Side-chain substitutions in a minibinder against fungal Anti-silencing function protein 1

The target is fungal Anti-silencing function protein 1, with this sequence: MSIVHLNSVEILNAEAKFEDPYIFKITFECISPLVDDIEWRLVYVGSAGDEKYDQELDNCMVGPVPVGVNSFEFEAAAPSPSKIPPEDLLGVTVILLTASYRDQEFIRVGYYVNNAYESEELRENPPEKPDLSKVRREVLVSKPRVTRFNIKWDDKPSVPSASSSSTTAQDAGQSSVSVQ

The starting design is a 73-residue minibinder: MSIKEIFKKVLEMYLKYFANGKVSKKTIKYYIKRLEELDEENYTKYLREVAKDYGTYDDFIDMIEIIEYLANQ

In silico complex, binder last:
């Protein structure tokens, strides 16, 4: 059973310029007190074919985490275009929101992101050197993909408990992640 | 971007980030190569079969809806 349940993720600026920051409003529920902070990360996939082009845009440590509903805004700078292969600057890719506890990822929310020129003229006749100032970035908020992982939370038992090999329960999808 | 490229990118991202379990880079490249070898009329059926192996029917529907959205831009 997960101690943290993701209630909603709202992307306040789903449509923006390529170089605008990403602004997420995250609401989650904590059902037991946690000793450590929750780490939220935002990762932009620079090129789907090669993970070396993944860019961590920002991370945020949230804590201490009381029991109950918590909400916060998470703003992260846009990816650096110089670190993205030119052929992958425009088109479809993914942005990943992850939450981790004690270096254990327990939730991942993925969104497709489309980067395209706003004007049809530029889409039909793109310049040789991409003009990012005319690119519309669109996060496809209607189709989030949520993955949950079972982790060890605040387990501080004696040595016999530390060696226990219990069957790990897998979380099935949560309805609380219907998001924009 | 061509319809072929849209299908390839969406499938690659699905297998890498959204599929059940870990899918190796080698396996992902295999599936992308198989897609490249298909006629376009068979792309949708192929995605359905991949989603059956690595996810759910809802995953397949989501991929198709994303692809249709991107193709109509």

All structures and outcomes described here are computed predictions, and none is a laboratory measurement.

The first variant, Y17F+F18Y, underperforms the starting design in silico. It moves a hydroxyl between neighbours in the binder's first helix. F17 still lies against target V45 and L96, and adds V94, but cannot make tyrosine's hydrogen bond to target D54. Y18 gains a hydrogen bond to the backbone of target G110 while losing V94 and the backbone hydrogen bond to R145. Either change could be responsible, and the starting design remains the running best.

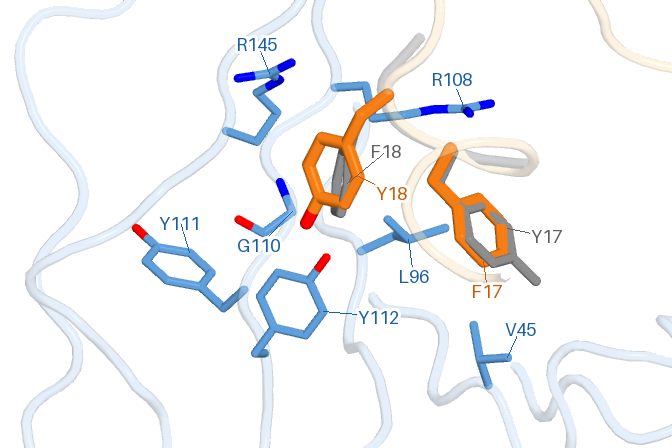
Y17F+F18Y near target V45, L96, G110, Y112 and R145, with old side chains in gray, new ones in orange and target residues in blue. Here and below, any dashes link polar atoms that lie close in one sampled model; some don't hold up in repeat predictions, and the text doesn't count them.

F18V+D59A underperforms the running best by a wide margin, and the binder can no longer be placed reliably. F18 had covered target V94, G110, Y112 and R145, while D59, in the fourth helix, formed a salt bridge with that same arginine. Shortening both side chains plausibly removes two supports from one patch.

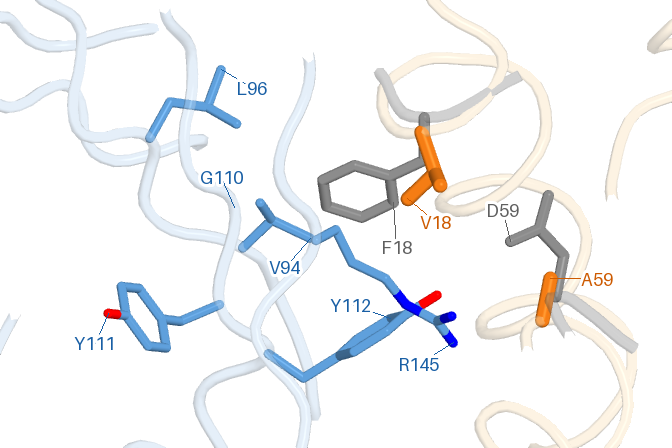
F18V+D59A beside target V94, G110, Y112 and R145.

With K25N+I66L, the design comes out about level with the running best. In the second helix, neutral N25 gives up lysine's salt bridge to target E51. In the fourth, L66 keeps target Y112 but loses isoleucine's contacts with L140 and K143. The bridge to E51 appears dispensable here, though neither substitution is kept.

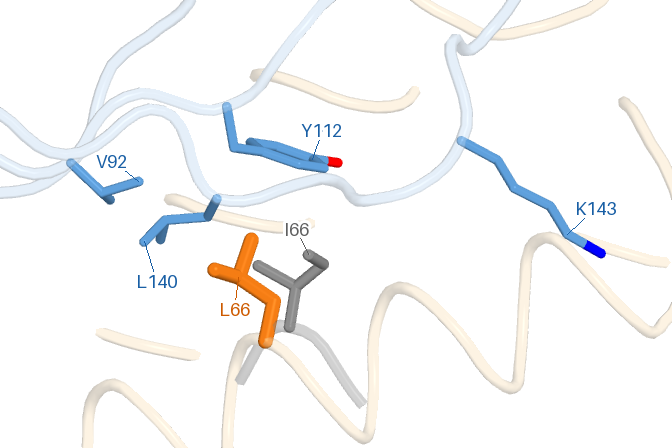
I66L among target V92, Y112, L140 and K143.

L70R underperforms in silico. Near the end of the fourth helix, leucine rested against target V92 and N114. Arginine touches G91 and V92, loses N114 and finds no salt bridge, while binder M1, K9 and V10 each lose a contact. The likely lesson is that this spot suits a compact hydrophobic group better than an unpaired charge.

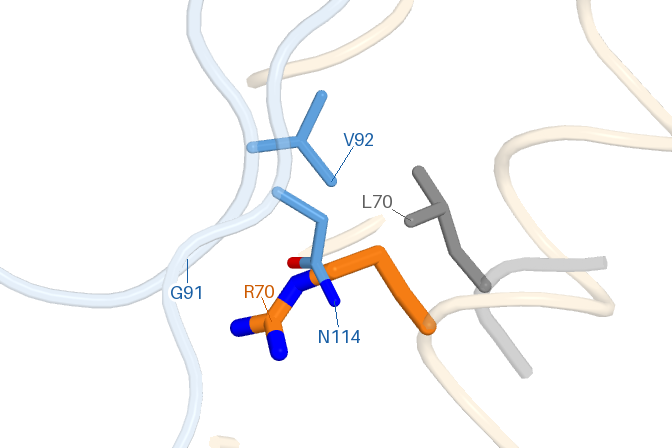
L70R next to target G91, V92 and N114.

M1H+Y17D also underperforms the running best. At the binder's N terminus, histidine loses methionine's contact with target G91. D17 touches target V94 and L96 but loses V45 and the hydrogen bond to D54, although binder K16 now pairs with D54. A carboxylate is probably a poor fit among hydrophobic side chains and near another acid, but its effect cannot be separated from that of M1H.

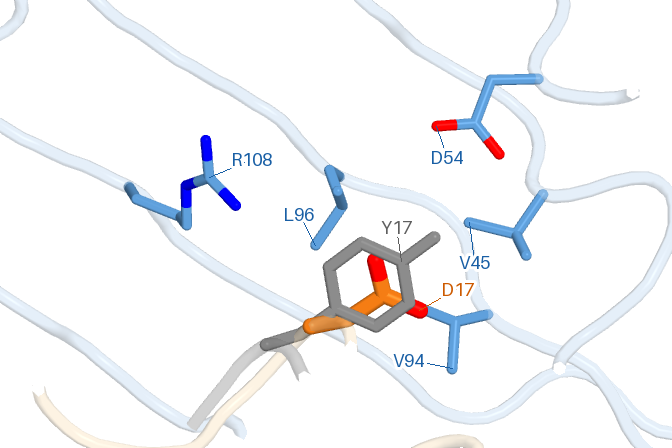
Y17D amid target V45, D54, V94, L96 and R108.

The variant K25R+I66R underperforms, and the binder shifts on the target. R25 loses the salt bridge to target E51 and only grazes G49. R66 forms a bridge to target E138 and keeps L140, but leaves Y112 and K143 and approaches the like-charged R136. Binder Y17 also loses its hydrogen bond to target D54. The new ion pair seems insufficient to offset these disruptions.

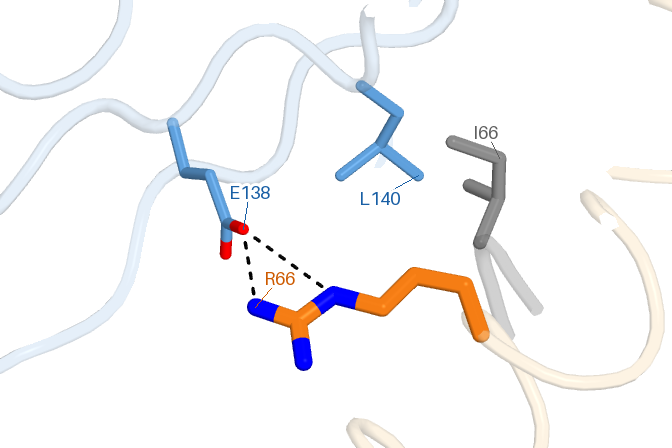
I66R near target E138 and L140, with the old binder laid onto the new pose.

On its own, I66L makes no appreciable difference in silico. Leucine stays against target Y112 and exchanges L140 and K143 for V92. As this agrees with K25N+I66L, position 66 appears to accept either branched hydrophobic residue. The starting design is still the running best.

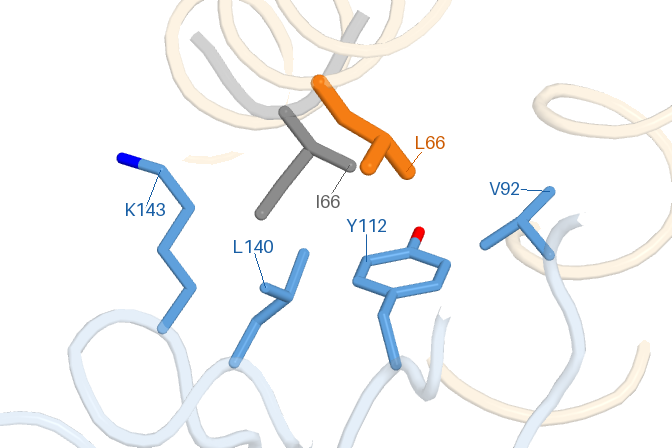
I66L alone, with target V92, Y112, L140 and K143.

F18L outperforms the running best in silico and takes its place. Leucine touches the same target residues as phenylalanine, V94, G110, Y112 and R145, though the backbone hydrogen bond to R145 is lost. The pose shifts: binder Y17 gains contact with target A48 and D54, and binder I66 with target V92, while M1, K9 and V10 each lose a contact. Leucine may fill this hydrophobic site while letting the helix settle more comfortably than a rigid ring does.

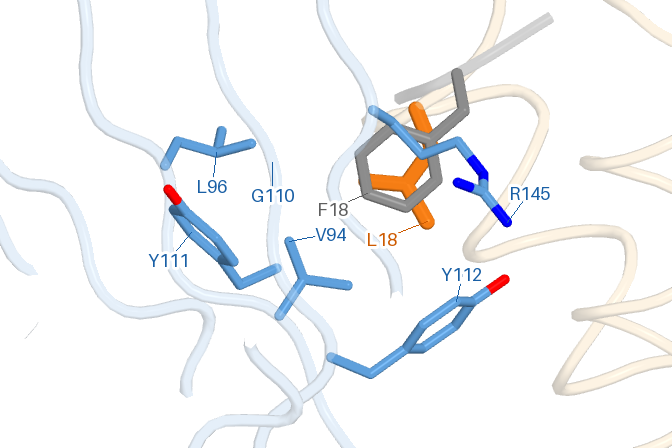
F18L against target V94, G110, Y112 and R145.

Built on this new running best, A19L+D62E underperforms severely. In the loop after the first helix, A19 only brushed target R108 and T147, and the bulkier leucine merely brushes R145. In the fourth helix, E62 still touches target K143 but loses aspartate's salt bridge to it. Binder L18 also loses target V94, which may mean that the loop change unsettles its neighbour.

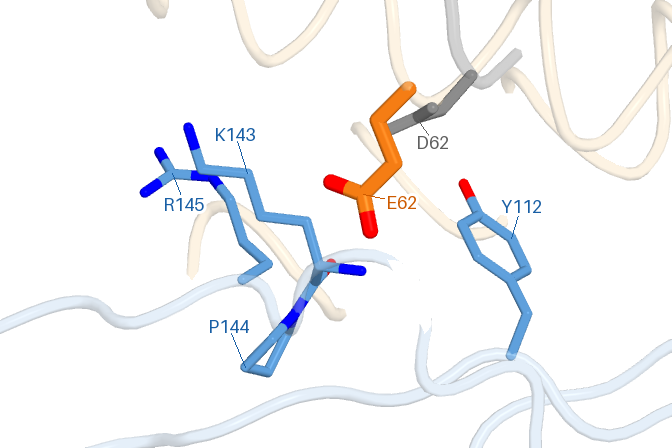
D62E near target Y112, K143, P144 and R145.

D62E alone underperforms the running best, though less steeply. Glutamate lies against target Y112 and K143, again without the salt bridge. Binder E65 loses its own bridge to K143, while binder D58 gains one. The charge is unchanged, so the extra methylene probably spoils the geometry around this lysine. The comparison also suggests that A19L added to the previous variant's loss.

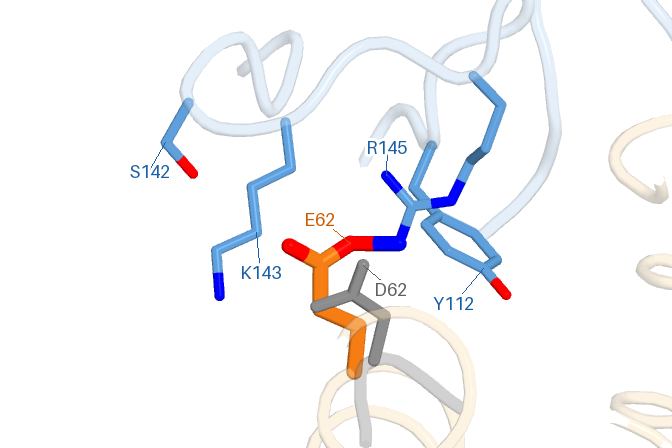
D62E alone, beside target Y112, S142, K143 and R145.

A large drop follows E65I+I66T, which underperforms the running best in silico. I65 cannot make glutamate's salt bridge to target K143 and has no stable partner. The smaller, more polar T66 keeps target Y112 but loses V92. Binder D58 again pairs with K143, yet this apparently cannot make up for weakening both the charged and hydrophobic contacts of the fourth helix.

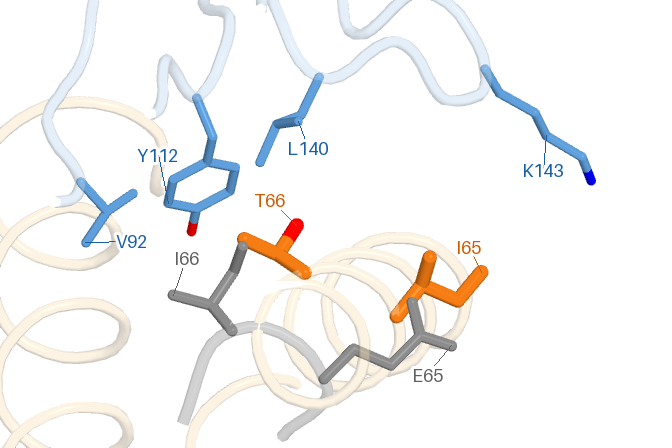
E65I+I66T facing target V92, Y112, L140 and K143.

M13A+K25Y underperforms. Methionine in the first helix spanned target A48, V92, T93, V94 and Y112, whereas alanine reaches only T93 and Y112. Y25 trades the salt bridge to target E51 for contacts with G49, D50 and E51 and a hydrogen bond to the E51 backbone. Those gains at the edge probably count for less than the space left at the centre, although neither substitution is tested alone.

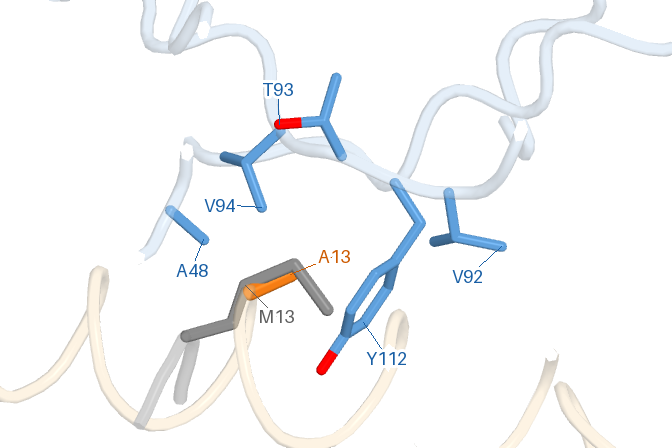
M13A over target A48, V92, T93, V94 and Y112.

L18M+Y69W likewise underperforms the running best. M18 keeps all of leucine's partners, adds target Y111 and restores the backbone hydrogen bond to R145. Near the end of the fourth helix, W69 adds target V92 but loses the hydrogen bond that tyrosine makes to N114 in the running best. That lost bond or methionine's flexibility could matter, but the contacts do not settle the question.

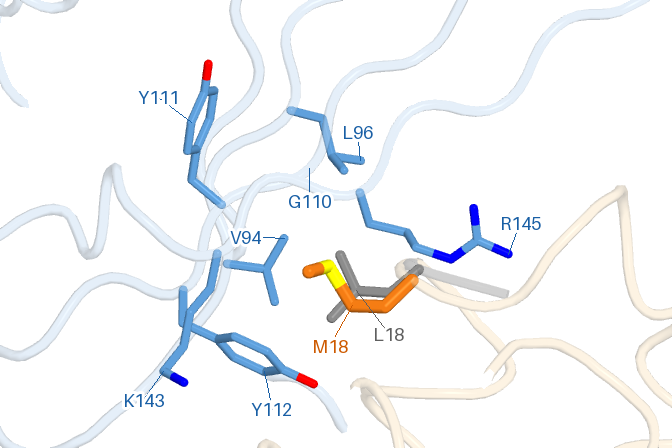
L18M with target V94, G110, Y111, Y112 and R145.

The pair M13L+K16R outperforms the running best in silico and is carried forward alongside F18L. L13 keeps every target contact that methionine made. R16 retains lysine's hydrogen bond to the backbone of target A48 and also extends along G49 and E51, while binder K25 loses its bridge to E51. A less flexible hydrophobic residue and a broader guanidinium group could each help, so the credit belongs to the pair.

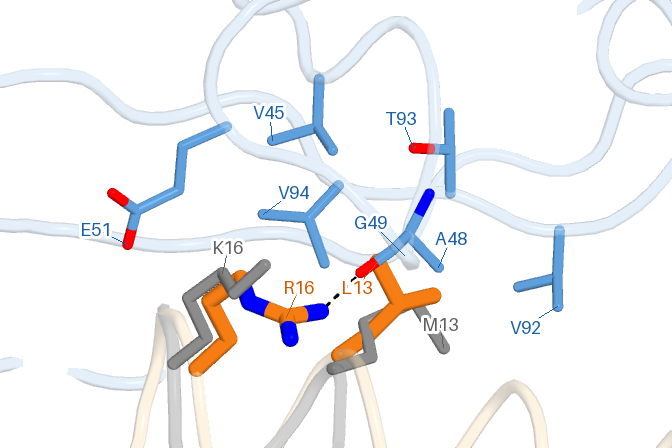
M13L+K16R near target A48, G49, E51, V92, T93 and V94.

Y14F+M63L outperforms that design and becomes the running best. In the first helix, F14 only skims target Y112 and R145, as tyrosine did. In the fourth, L63 sits against target Y112, which methionine hardly reached. Binder L13 exchanges target V92 for V45, and L18 loses G110. Closer contact with Y112 may explain the gain, as may better packing within the binder, but the two contributions are not separated.

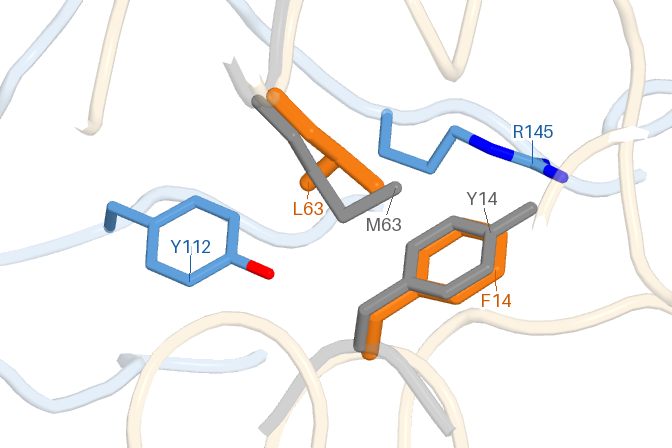
Y14F+M63L beside target Y112 and R145.

Y17R+N20A underperforms the running best. R17 keeps target V45 and L96, adds E51 and V94, and forms a salt bridge with D54 in place of tyrosine's hydrogen bond, but the backbone hydrogen bond to R108 disappears. Loop position 20 makes only glancing contact before and after. Arginine may fit less well than an aromatic ring, or asparagine may have helped shape the binder's loop.

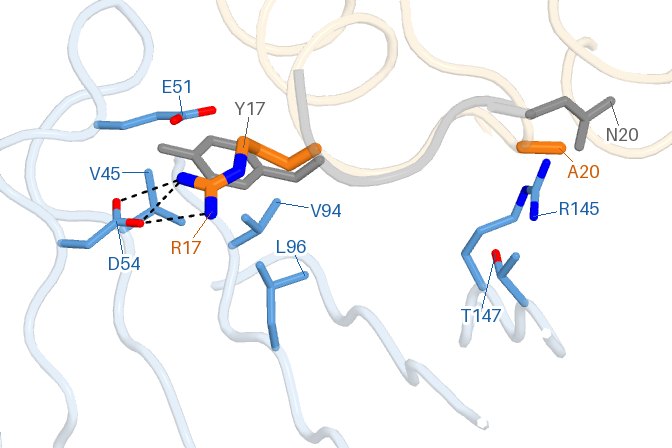
Y17R+N20A near target V45, E51, D54, L96, R145 and T147.

R16I+Y69F underperforms in silico. I16 touches target A48 but loses arginine's hydrogen bond to its backbone and the reach to G49 and E51. F69 stays against target E138 and L140 but lacks the hydroxyl that bonds to E138 in the running best. Each substitution removes a hydrogen bond, which plausibly accounts for the decline, and neither is kept.

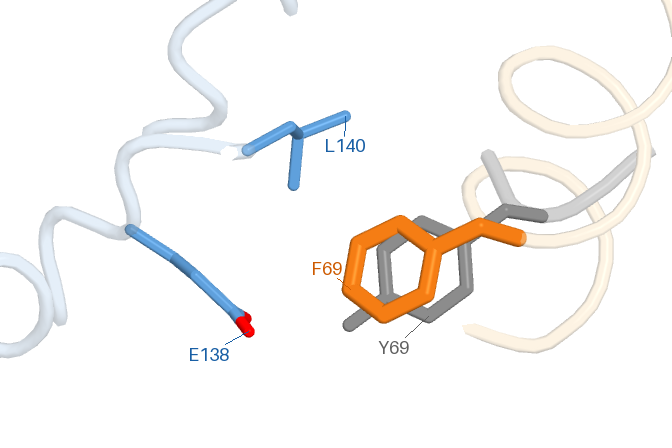
Y69F next to target E138 and L140.

The best design overall carries M13L+Y14F+K16R+F18L+M63L. It far outperforms the starting design in silico, and its interface is predicted with confidence. Its sequence is: MSIKEIFKKVLELFLRYLANGKVSKKTIKYYIKRLEELDEENYTKYLREVAKDYGTYDDFIDLIEIIEYLANQ

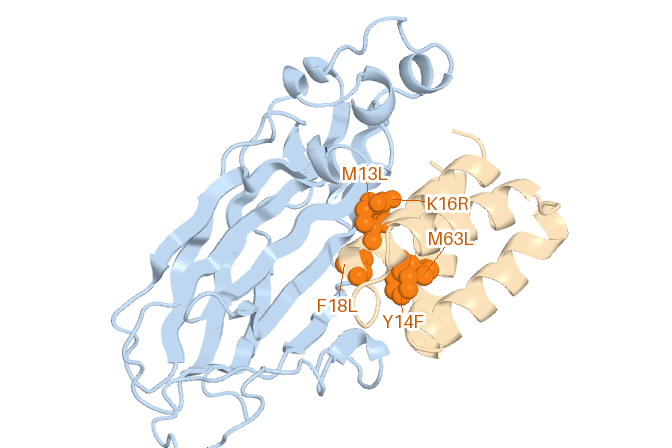
The final complex, with the target in pale blue, the binder in pale orange and the side chains that differ from the start as orange spheres.

The predictions favor a binder that covers the target's strand surface around V45, V94, L96 and Y112 with two helices. On the first helix, leucine at 13 and 18 supplies the hydrophobic centre, with phenylalanine alongside at 14. Position 17 appears to need tyrosine, whose ring meets target V45 and L96 while its hydroxyl reaches D54; every variant that replaces it underperforms, though each has a second substitution. On the fourth helix, the favored residues are leucine at 63 and isoleucine or leucine at 66, both against target Y112, and leucine at 70 against V92 and N114.

Around that centre, the predictions favor polar groups of the right length. Binder R16 bonds to the backbone of target A48, and binder Y69 to target E138. Binder K9 pairs with target D88, binder D59 with target R145, and binder D62 and E65 with target K143, where aspartate at 62 does better than glutamate. The predictions argue against very small side chains at 13 or 18, charges at 17, 66 or 70, added bulk at 19, and loss of the acids or hydrogen-bond donors at the rim. Most of these cautions rest on paired substitutions, with only L70R and D62E underperforming on their own.